# Side-chain replacements in a minibinder against a Bdellovibrio YceI-like protein

The target is a lipid/polyisoprenoid-binding YceI-like domain-containing protein from an unclassified Bdellovibrio.

Target sequence: MKFFAALFITTALSAGAFAQSVTVDVILNPMGDFKAKTGAVTGQALIKGDEVSAENIVVDLRTLKTGVELRDKHTQKHLDTSAFPEAVLVSATGKAGKGKGKIKIKGVEKDIEGTYKVEGKTLQANFKLTLSDFGITDISYMGVGVEDEVTLNVAIPVK

Starting 64-residue minibinder: QENYTLEDLVALEVYRLWHPEKAGDEEAKRAFIEAYKKRHPEYFADRDAYIRLFLEVRRELRRQ

In silico complex, binder last:
């Protein structure tokens, strides 16, 4: 008795495998966490020698999803995405896995620092933001609140 | 069959509001309930207090 054991076709090459993304790790008080995610990211990193740079990386904040519709709506309201639909990495540079740059959210520009790595044709970066720096404050509902520091995990293509 | 007190069940409704995707994580539920009750003793100061919280959370859960 024989079964179909070898009828699989794995299409390993999809644009989605290297799609741009942002994941925001949110810590709650007194307990809990969730992730907010989007793939609506435009722009590229450039490599020149042992240095990387990026300009005008744009994230459509209206597309952030948390996995819970109510939480999505609260996220949109706190970010005021109807008035400020985008987060923009204005500029960034990096070398030896450490980077710095300038991000604009809700009309506020702030310096950021973080780490990155390049794997194939993708740059992956990790950095922290303080929500209150951008006027995003007092996030609580039913006695659960959002910690002021969030962590961003970003994937963008490298040119 | 969970061995939750009535106050635990109220805190659990807040957990379900915030973490519907983690409804089966019993360790996370217990950790949340303990931390929430400790953080907000005023919500659990008497029966009227935690019943008001329960009704409010249940109303919000029905809107989802």
């Amino acid at each position: 008795m024989k079964f179909f054991a070898a009828l699989f076709i794995t299409t390993a090459l999809s644009a989605g495998a290297f799609a741009q993304s942002v994941t925001v790790d949110v810590i709650l008080n007194p307990m809990g966490d969730f992730k907010a995610k989007t793939g609506a990211v435009t722009g590229q990193a450039l490599i020149k020698g042992d240095e990387v740079s990026a300009e005008n990386i744009v994230v459509d904040l209206r597309t952030l999803k948390t996995g819970v519709e109510l939480r999505d709506k609260h996220t949109q309201k706190h970010l005021d995405t109807s008035a400020f639909p985008e987060a923009v990495l204005v500029s960034a540079t990096g070398k030896a896995g450490k980077g710095k740059g300038k991000i604009k959210i809700k009309g506020v520009e702030k310096d950021i620092e973080g780490t990155y790595k390049v794997e194939g044709k993708t740059l992956q970066a990790n950095f922290k933001l303080t929500l209150s720096d951008f006027g995003i404050t007092d996030i609580s509902y039913m006695g659960v609140g959002v910690e002021d520091e969030v962590t961003l995990n970003v994937a963008i293509p490298v040119k | 069959q969970e061995n939750y007190t009535l106050e635990d069940l109220v805190a659990l409704e807040v957990y379900r509001l915030w973490h519907p995707e983690k409804a089966g994580d019993e360790e996370a539920k217990r950790a949340f309930i303990e931390a929430y009750k400790k953080r907000h003793p005023e919500y659990f100061a008497d029966r009227d207090a935690y019943i008001r919280l329960f009704l409010e959370v249940r109303r919000e859960l029905r809107r989802q």

The target site is mostly loops, in three patches: Leu28 to Asp33, Val68 with the helical Leu70 and Arg71, and Tyr141 to Val144. All structures and binding effects here are computed, not measured, and may be mistaken.

Each variant is made from and compared with the template, the best design so far, which is initially the starting minibinder.

## Trp18Gln

The Trp18Gln variant's predicted affinity is far lower than the template's. In binder helix 1, Trp18 lies against target Leu28, Arg71, Tyr141 and Val144, with hydrogen bonds to Arg71 and Tyr141. Glutamine gives no reliable pose, perhaps because this spot needs a nonpolar side chain.

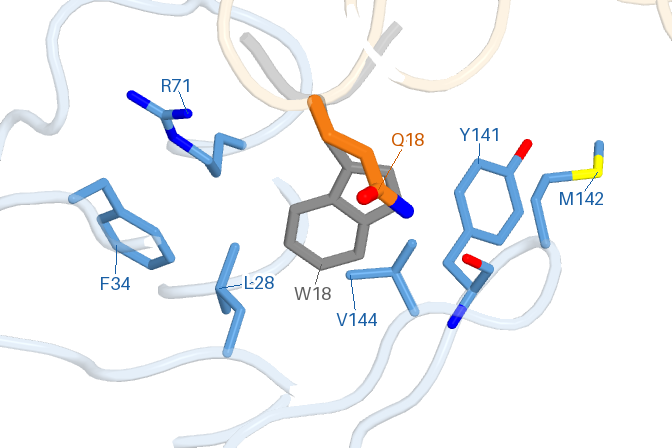
Trp18Gln overlaid on the template's pose near target Leu28, Arg71, Tyr141 and Val144, with the old side chain gray, the new orange and target residues blue. Dashes in these pictures mark polar contacts in a single prediction; the text follows the consensus of the predictions, so the two can differ.

## His19Tyr and Pro20Arg

His19Tyr with Pro20Arg is a probable impairment to modelled binding. In the binder loop, Tyr19 trades histidine's contact with target Gly32 for Leu28, Val144 and a hydrogen bond to the Met31 backbone. Arg20 only grazes target Val68, where proline rested. That loss may outweigh the gains, though the replacements are not separated.

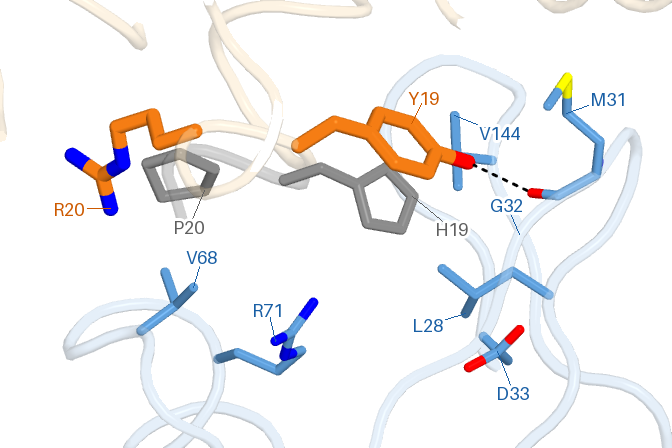
His19Tyr and Pro20Arg with target Leu28, Met31, Gly32, Val68 and Val144.

## Arg39Trp

Following Arg39Trp, the complex shows essentially unchanged predicted binding, and the template stays. Either side chain reaches from binder helix 2 to target Pro30, suggesting that this contact needs no charge.

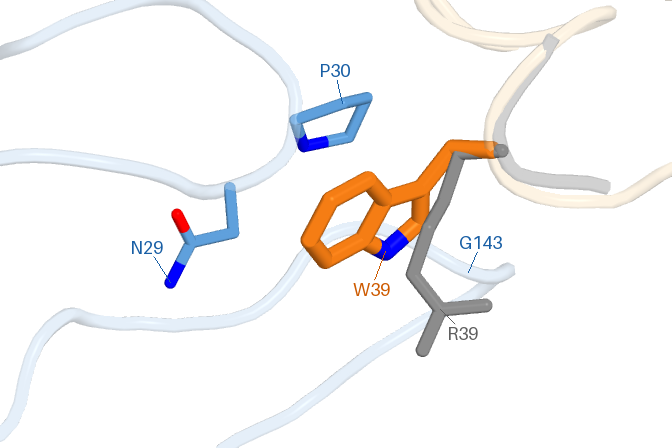
Arg39Trp beside target Pro30.

## Glu21Pro and Glu60Lys

In silico, Glu21Pro with Glu60Lys should lower affinity sharply. Binder position 21 loses its salt bridge to target Arg71. In binder helix 4, Lys60 still touches target Tyr141 but lacks glutamate's hydrogen bond. Either loss could contribute.

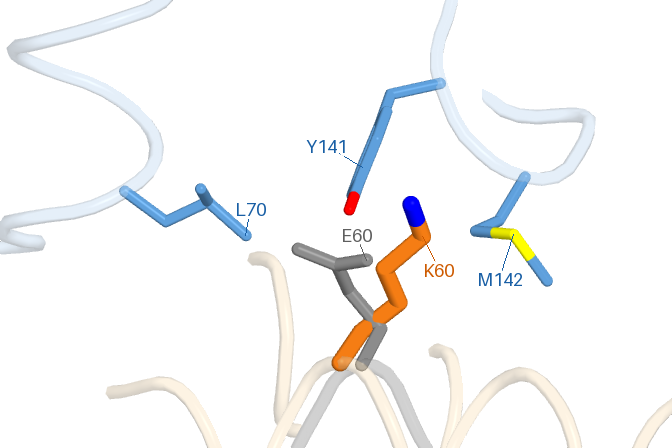
Glu60Lys with target Leu70, Tyr141 and Met142.

## Phe32Leu

The Phe32Leu variant's computed affinity appears far below the template's. Phe32, in binder helix 2, spans target Met31 and Val144, and with leucine the binder has no dependable placement. A smaller hydrophobic group may be unable to bridge the two loops.

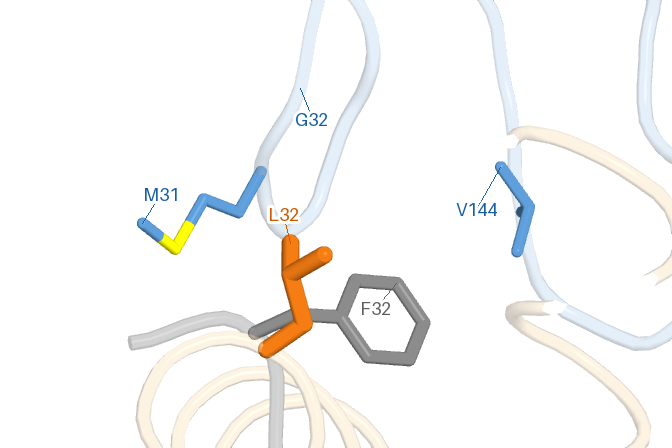
Phe32Leu with target Met31 and Val144.

## Glu21Gln

For Glu21Gln, the prediction is a probable impairment. The binder's salt bridge to target Arg71 gives way to a faint touch on Gly67. Since glutamine is about the size of glutamate, the missing charge is the likely cause.

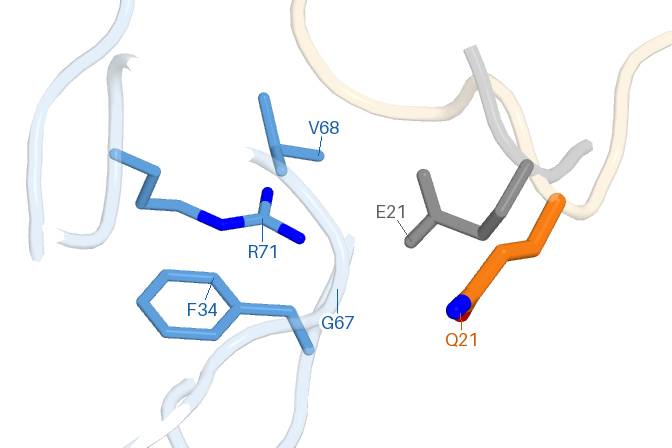
Glu21Gln with target Gly67, Val68 and Arg71.

## Pro20Glu

Following Pro20Glu, modelled binding is severely impaired. Binder Pro20 sits against target Val68, whereas the variant finds no convincing pose. Proline may supply both a nonpolar surface and a stiffer loop, and glutamate is poorly suited to either role.

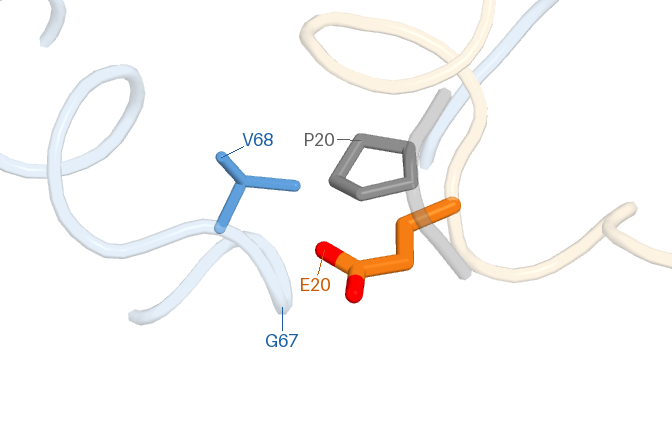
Pro20Glu with target Gly67 and Val68.

## Trp18Val and Gln64Leu

In silico, Trp18Val with Gln64Leu should raise affinity, and both enter the template. Binder Val18 keeps the backbone hydrogen bond to target Arg71 and the contact with Val144, while shedding tryptophan's other contacts. Binder Glu21 now also touches target Val68.

At the binder's C-terminus, Leu64 meets target Leu70 as glutamine did, plausibly with a better hydrophobic match. Neither replacement can be credited alone.

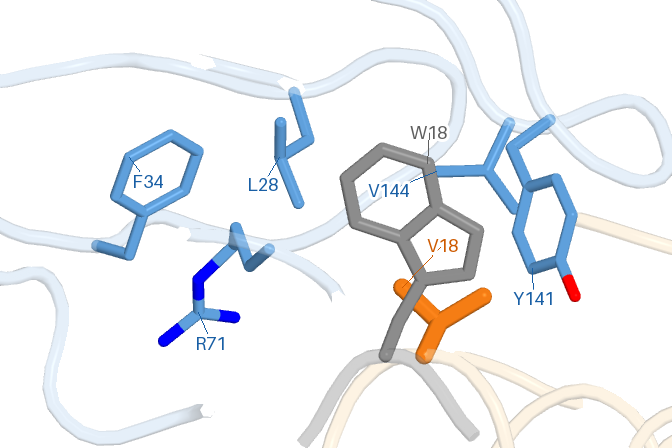
Trp18Val with target Leu28, Arg71, Tyr141 and Val144.

## Val18Leu

The Val18Leu variant's predicted affinity is higher than the template's, so Leu18 is carried forward. It retains valine's contacts and also reaches target Tyr141. The longer nonpolar chain probably fills the space better, although binder Tyr36 loses touch with target Pro30.

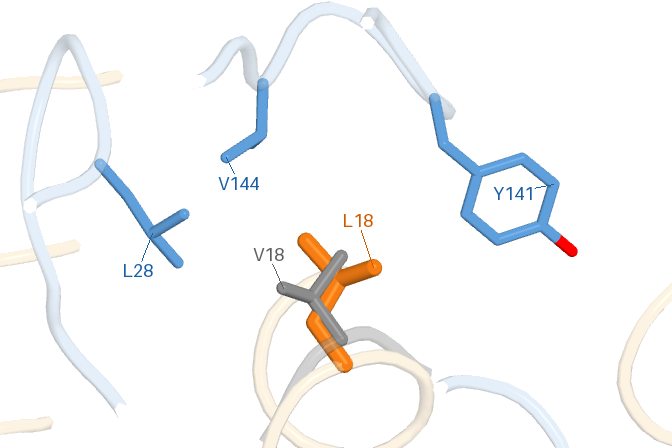
Val18Leu with target Leu28, Tyr141 and Val144.

## Glu56Gln

Glu56Gln is a probable wash for predicted binding and is not kept. In binder helix 4, both residues lie against target Met142, an uncharged partner that presumably responds more to their similar shape than to charge.

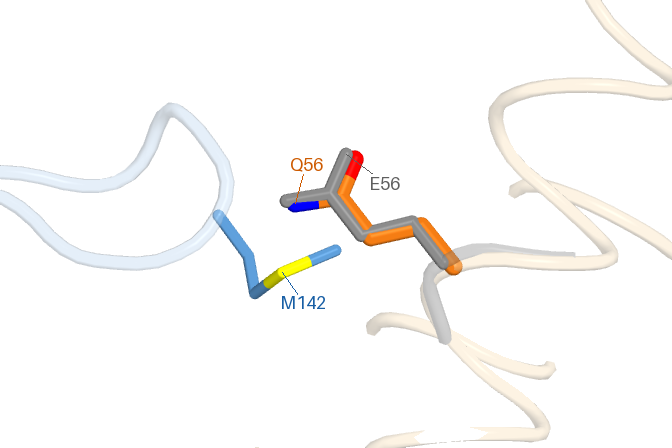
Glu56Gln beside target Met142.

## Phe32Asp

Following Phe32Asp, the complex shows greatly impaired computed binding. The binder gives up the ring that covers target Met31 and Val144, and no trustworthy pose emerges. Burying a short, charged group between these nonpolar residues is likely to be costly.

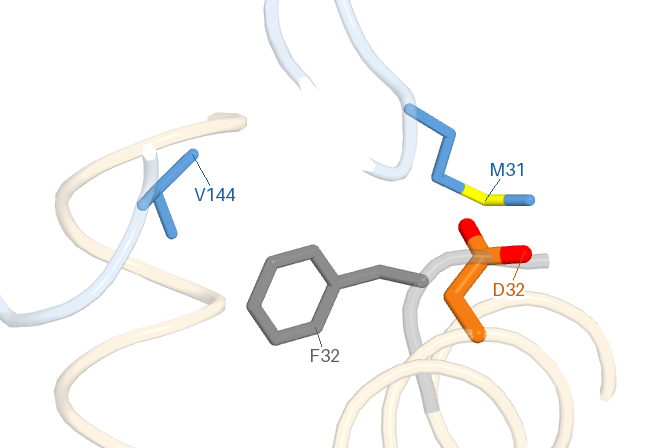
Phe32Asp with target Met31 and Val144.

## Leu17Ala

In silico, Leu17Ala should lower affinity substantially. Leu17, in binder helix 1, leans on target Tyr141, and with alanine the binder's placement becomes uncertain. A methyl group is probably too short to fill this space.

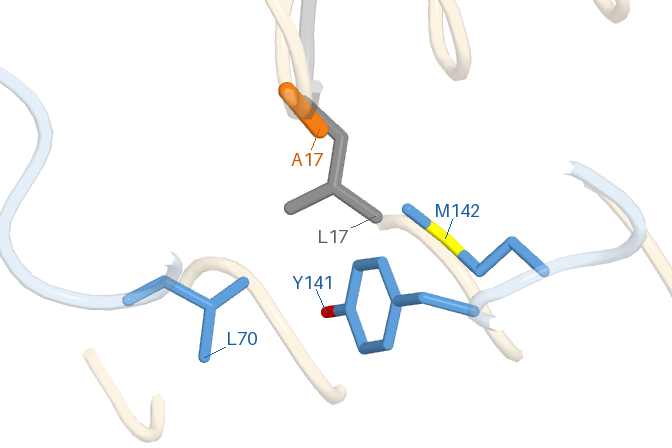
Leu17Ala with target Leu70, Tyr141 and Met142.

## Glu21Gln and Leu64Glu

With Glu21Gln and Leu64Glu, expected affinity is far lower than the template's. Binder position 21 loses target Val68 and the Arg71 salt bridge, and position 64 lets go of target Leu70. Binder Lys22 also loses its hydrogen bond to the target Asp33 backbone. A new contact between binder His19 and target Gly32 apparently cannot compensate.

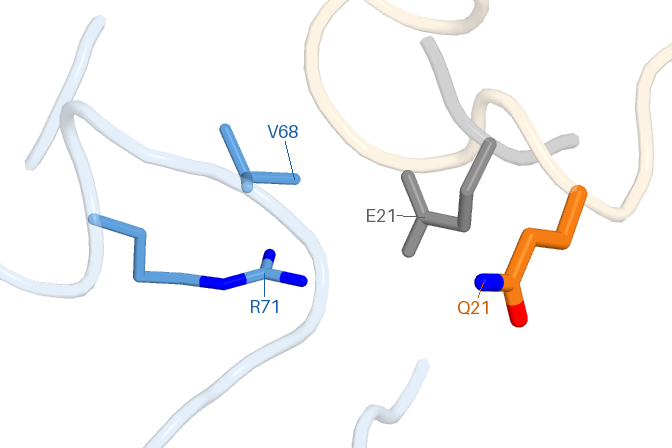
Glu21Gln with target Val68 and Arg71.

## Arg39Val and Glu60Val

Arg39Val with Glu60Val is predicted to be a major impairment. In the template, Arg39 touches target Pro30 and Glu60 hydrogen-bonds to target Tyr141; the variant has no well-defined pose. Valine's short side chain cannot make that bond and suits helices poorly, so either replacement could be responsible.

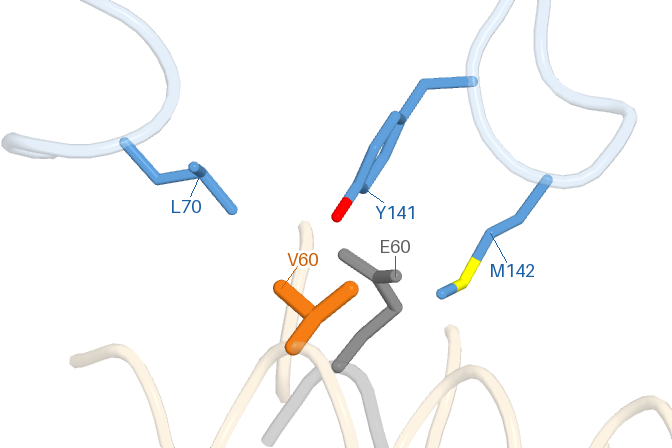
Glu60Val with target Leu70, Tyr141 and Met142.

## His19Phe

Following His19Phe, the complex shows improved predicted binding, and the variant becomes the template. Binder His19 only brushes its target neighbours, whereas Phe19 settles against target Leu28 and Gly32. A larger, nonpolar ring seems to suit the leucine and the surface that glycine leaves open.

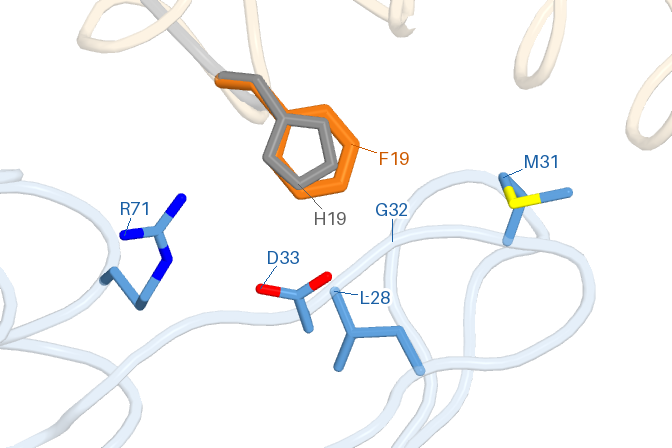
His19Phe with target Leu28, Met31 and Gly32.

## Leu18Gln

In silico, Leu18Gln should lower affinity steeply. Binder Gln18 keeps the contacts with target Arg71 and Val144 but exchanges packing against Tyr141 for a hydrogen bond to its backbone. Binder Glu21 and Phe32 lose target Val68 and Met31, respectively, while binder Tyr36 and Tyr43 gain contacts. The new bond probably does not repay the burial of a polar amide.

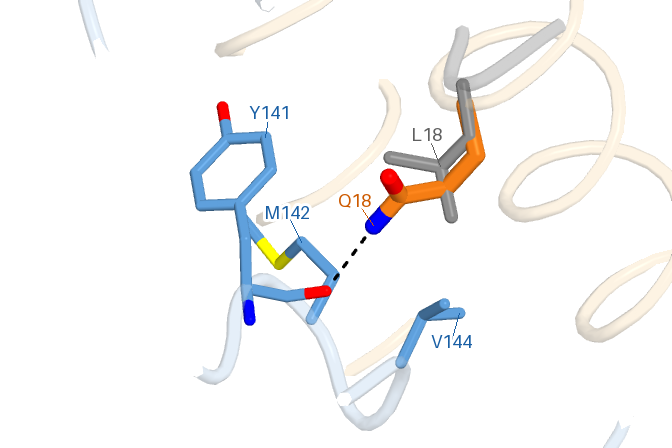
Leu18Gln with target Tyr141, Met142 and Val144.

## Val14Tyr and Leu64Ile

With Val14Tyr and Leu64Ile, modelled affinity seems far below the template's. Val14, in binder helix 1, skims target Met142, and binder Leu64 contacts target Leu70. The variant cannot be placed reliably. Tyrosine may crowd the helix, or isoleucine may fit less well at the terminus.

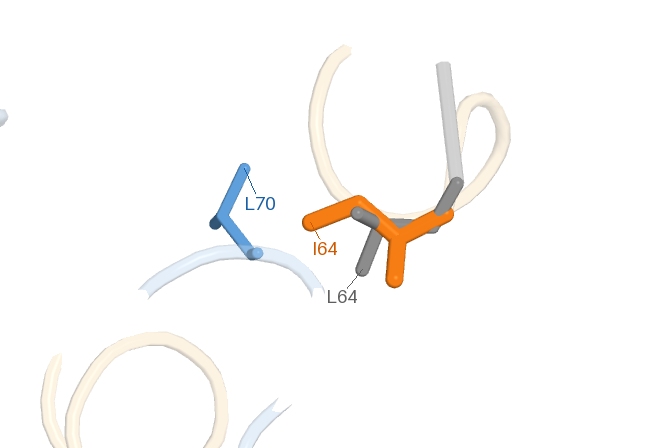
Leu64Ile overlaid on the template's pose beside target Leu70.

## Val14Ile

Val14Ile is a probable large impairment to computed binding. Binder Ile14 makes fuller contact with target Met142, and binder Tyr36 and Glu60 gain contacts too. Meanwhile, binder Glu21 and Ala31 lose target Val68 and Met31, respectively. Added bulk may shift the interface, but the contacts do not clearly explain so large a drop.

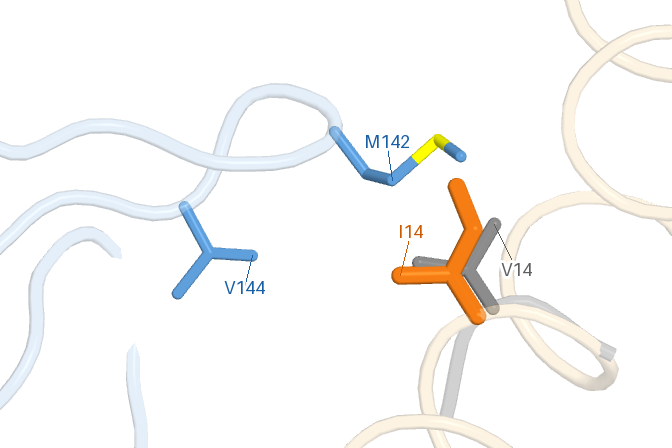
Val14Ile with target Met142 and Val144.

## Leu17Ala on the Phe19 template

Following Leu17Ala, predicted binding is again strongly impaired. Binder Leu17 touches target Tyr141 and Met142, whereas alanine keeps only Met142. Binder Leu18 also slips from Tyr141 to Met142, and helix 2 loses contacts with target Pro30 and Met31. Leu17 may therefore help seat the wider interface.

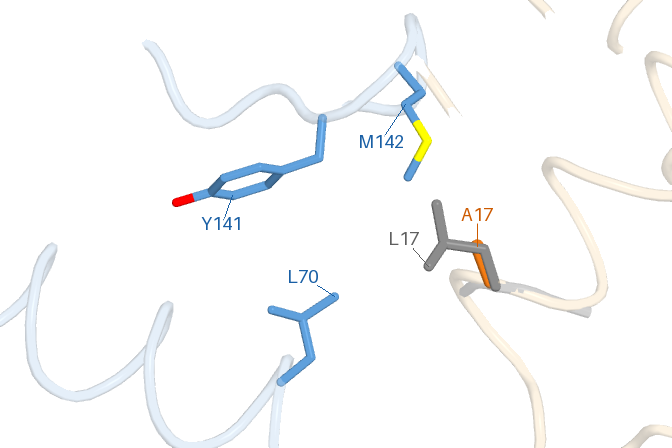
Leu17Ala with target Leu70, Tyr141 and Met142.

## The design with Trp18Leu, His19Phe and Gln64Leu

The best design carries Trp18Leu, His19Phe and Gln64Leu. It is predicted to bind far better than the starting minibinder, with a confidently modelled interface.

Final sequence: QENYTLEDLVALEVYRLLFPEKAGDEEAKRAFIEAYKKRHPEYFADRDAYIRLFLEVRRELRRL

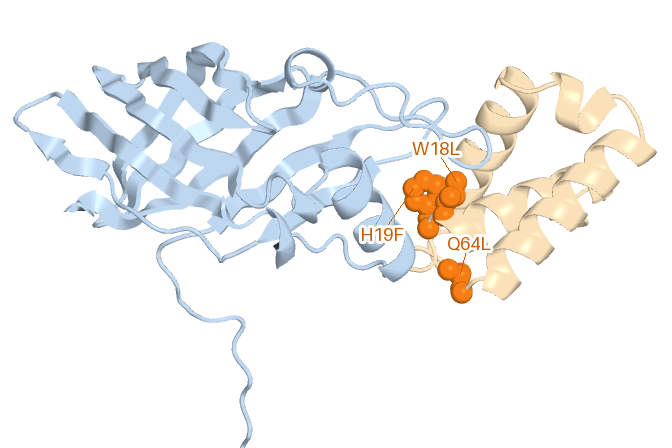
The whole final complex, with the target pale blue, the binder pale orange and the side chains that differ from the start as orange spheres.

## What this target wants from a binder

The predictions favor a well-fitted hydrophobic centre: binder Leu17 and Leu18 against the target's Tyr141 loop, Phe19 on target Leu28 and Gly32, and Phe32 across target Met31 and Val144. Around it, they favor binder Pro20 on target Val68 and a negative Glu21 facing target Arg71. Binder Glu60, hydrogen-bonded to target Tyr141, and nonpolar Leu64, on target Leu70, also look useful, though that evidence comes only from paired replacements. Binder position 39 tolerates tryptophan, and position 56 tolerates glutamine.

In the binder, the predictions argue against shrinking Leu17 or Phe32, enlarging Val14, placing glutamine at 18, putting a charge at 20 or neutralizing Glu21. Extra contacts or hydrogen bonds do not by themselves promise higher predicted affinity; matching each side chain's size and polarity to its patch appears to matter more.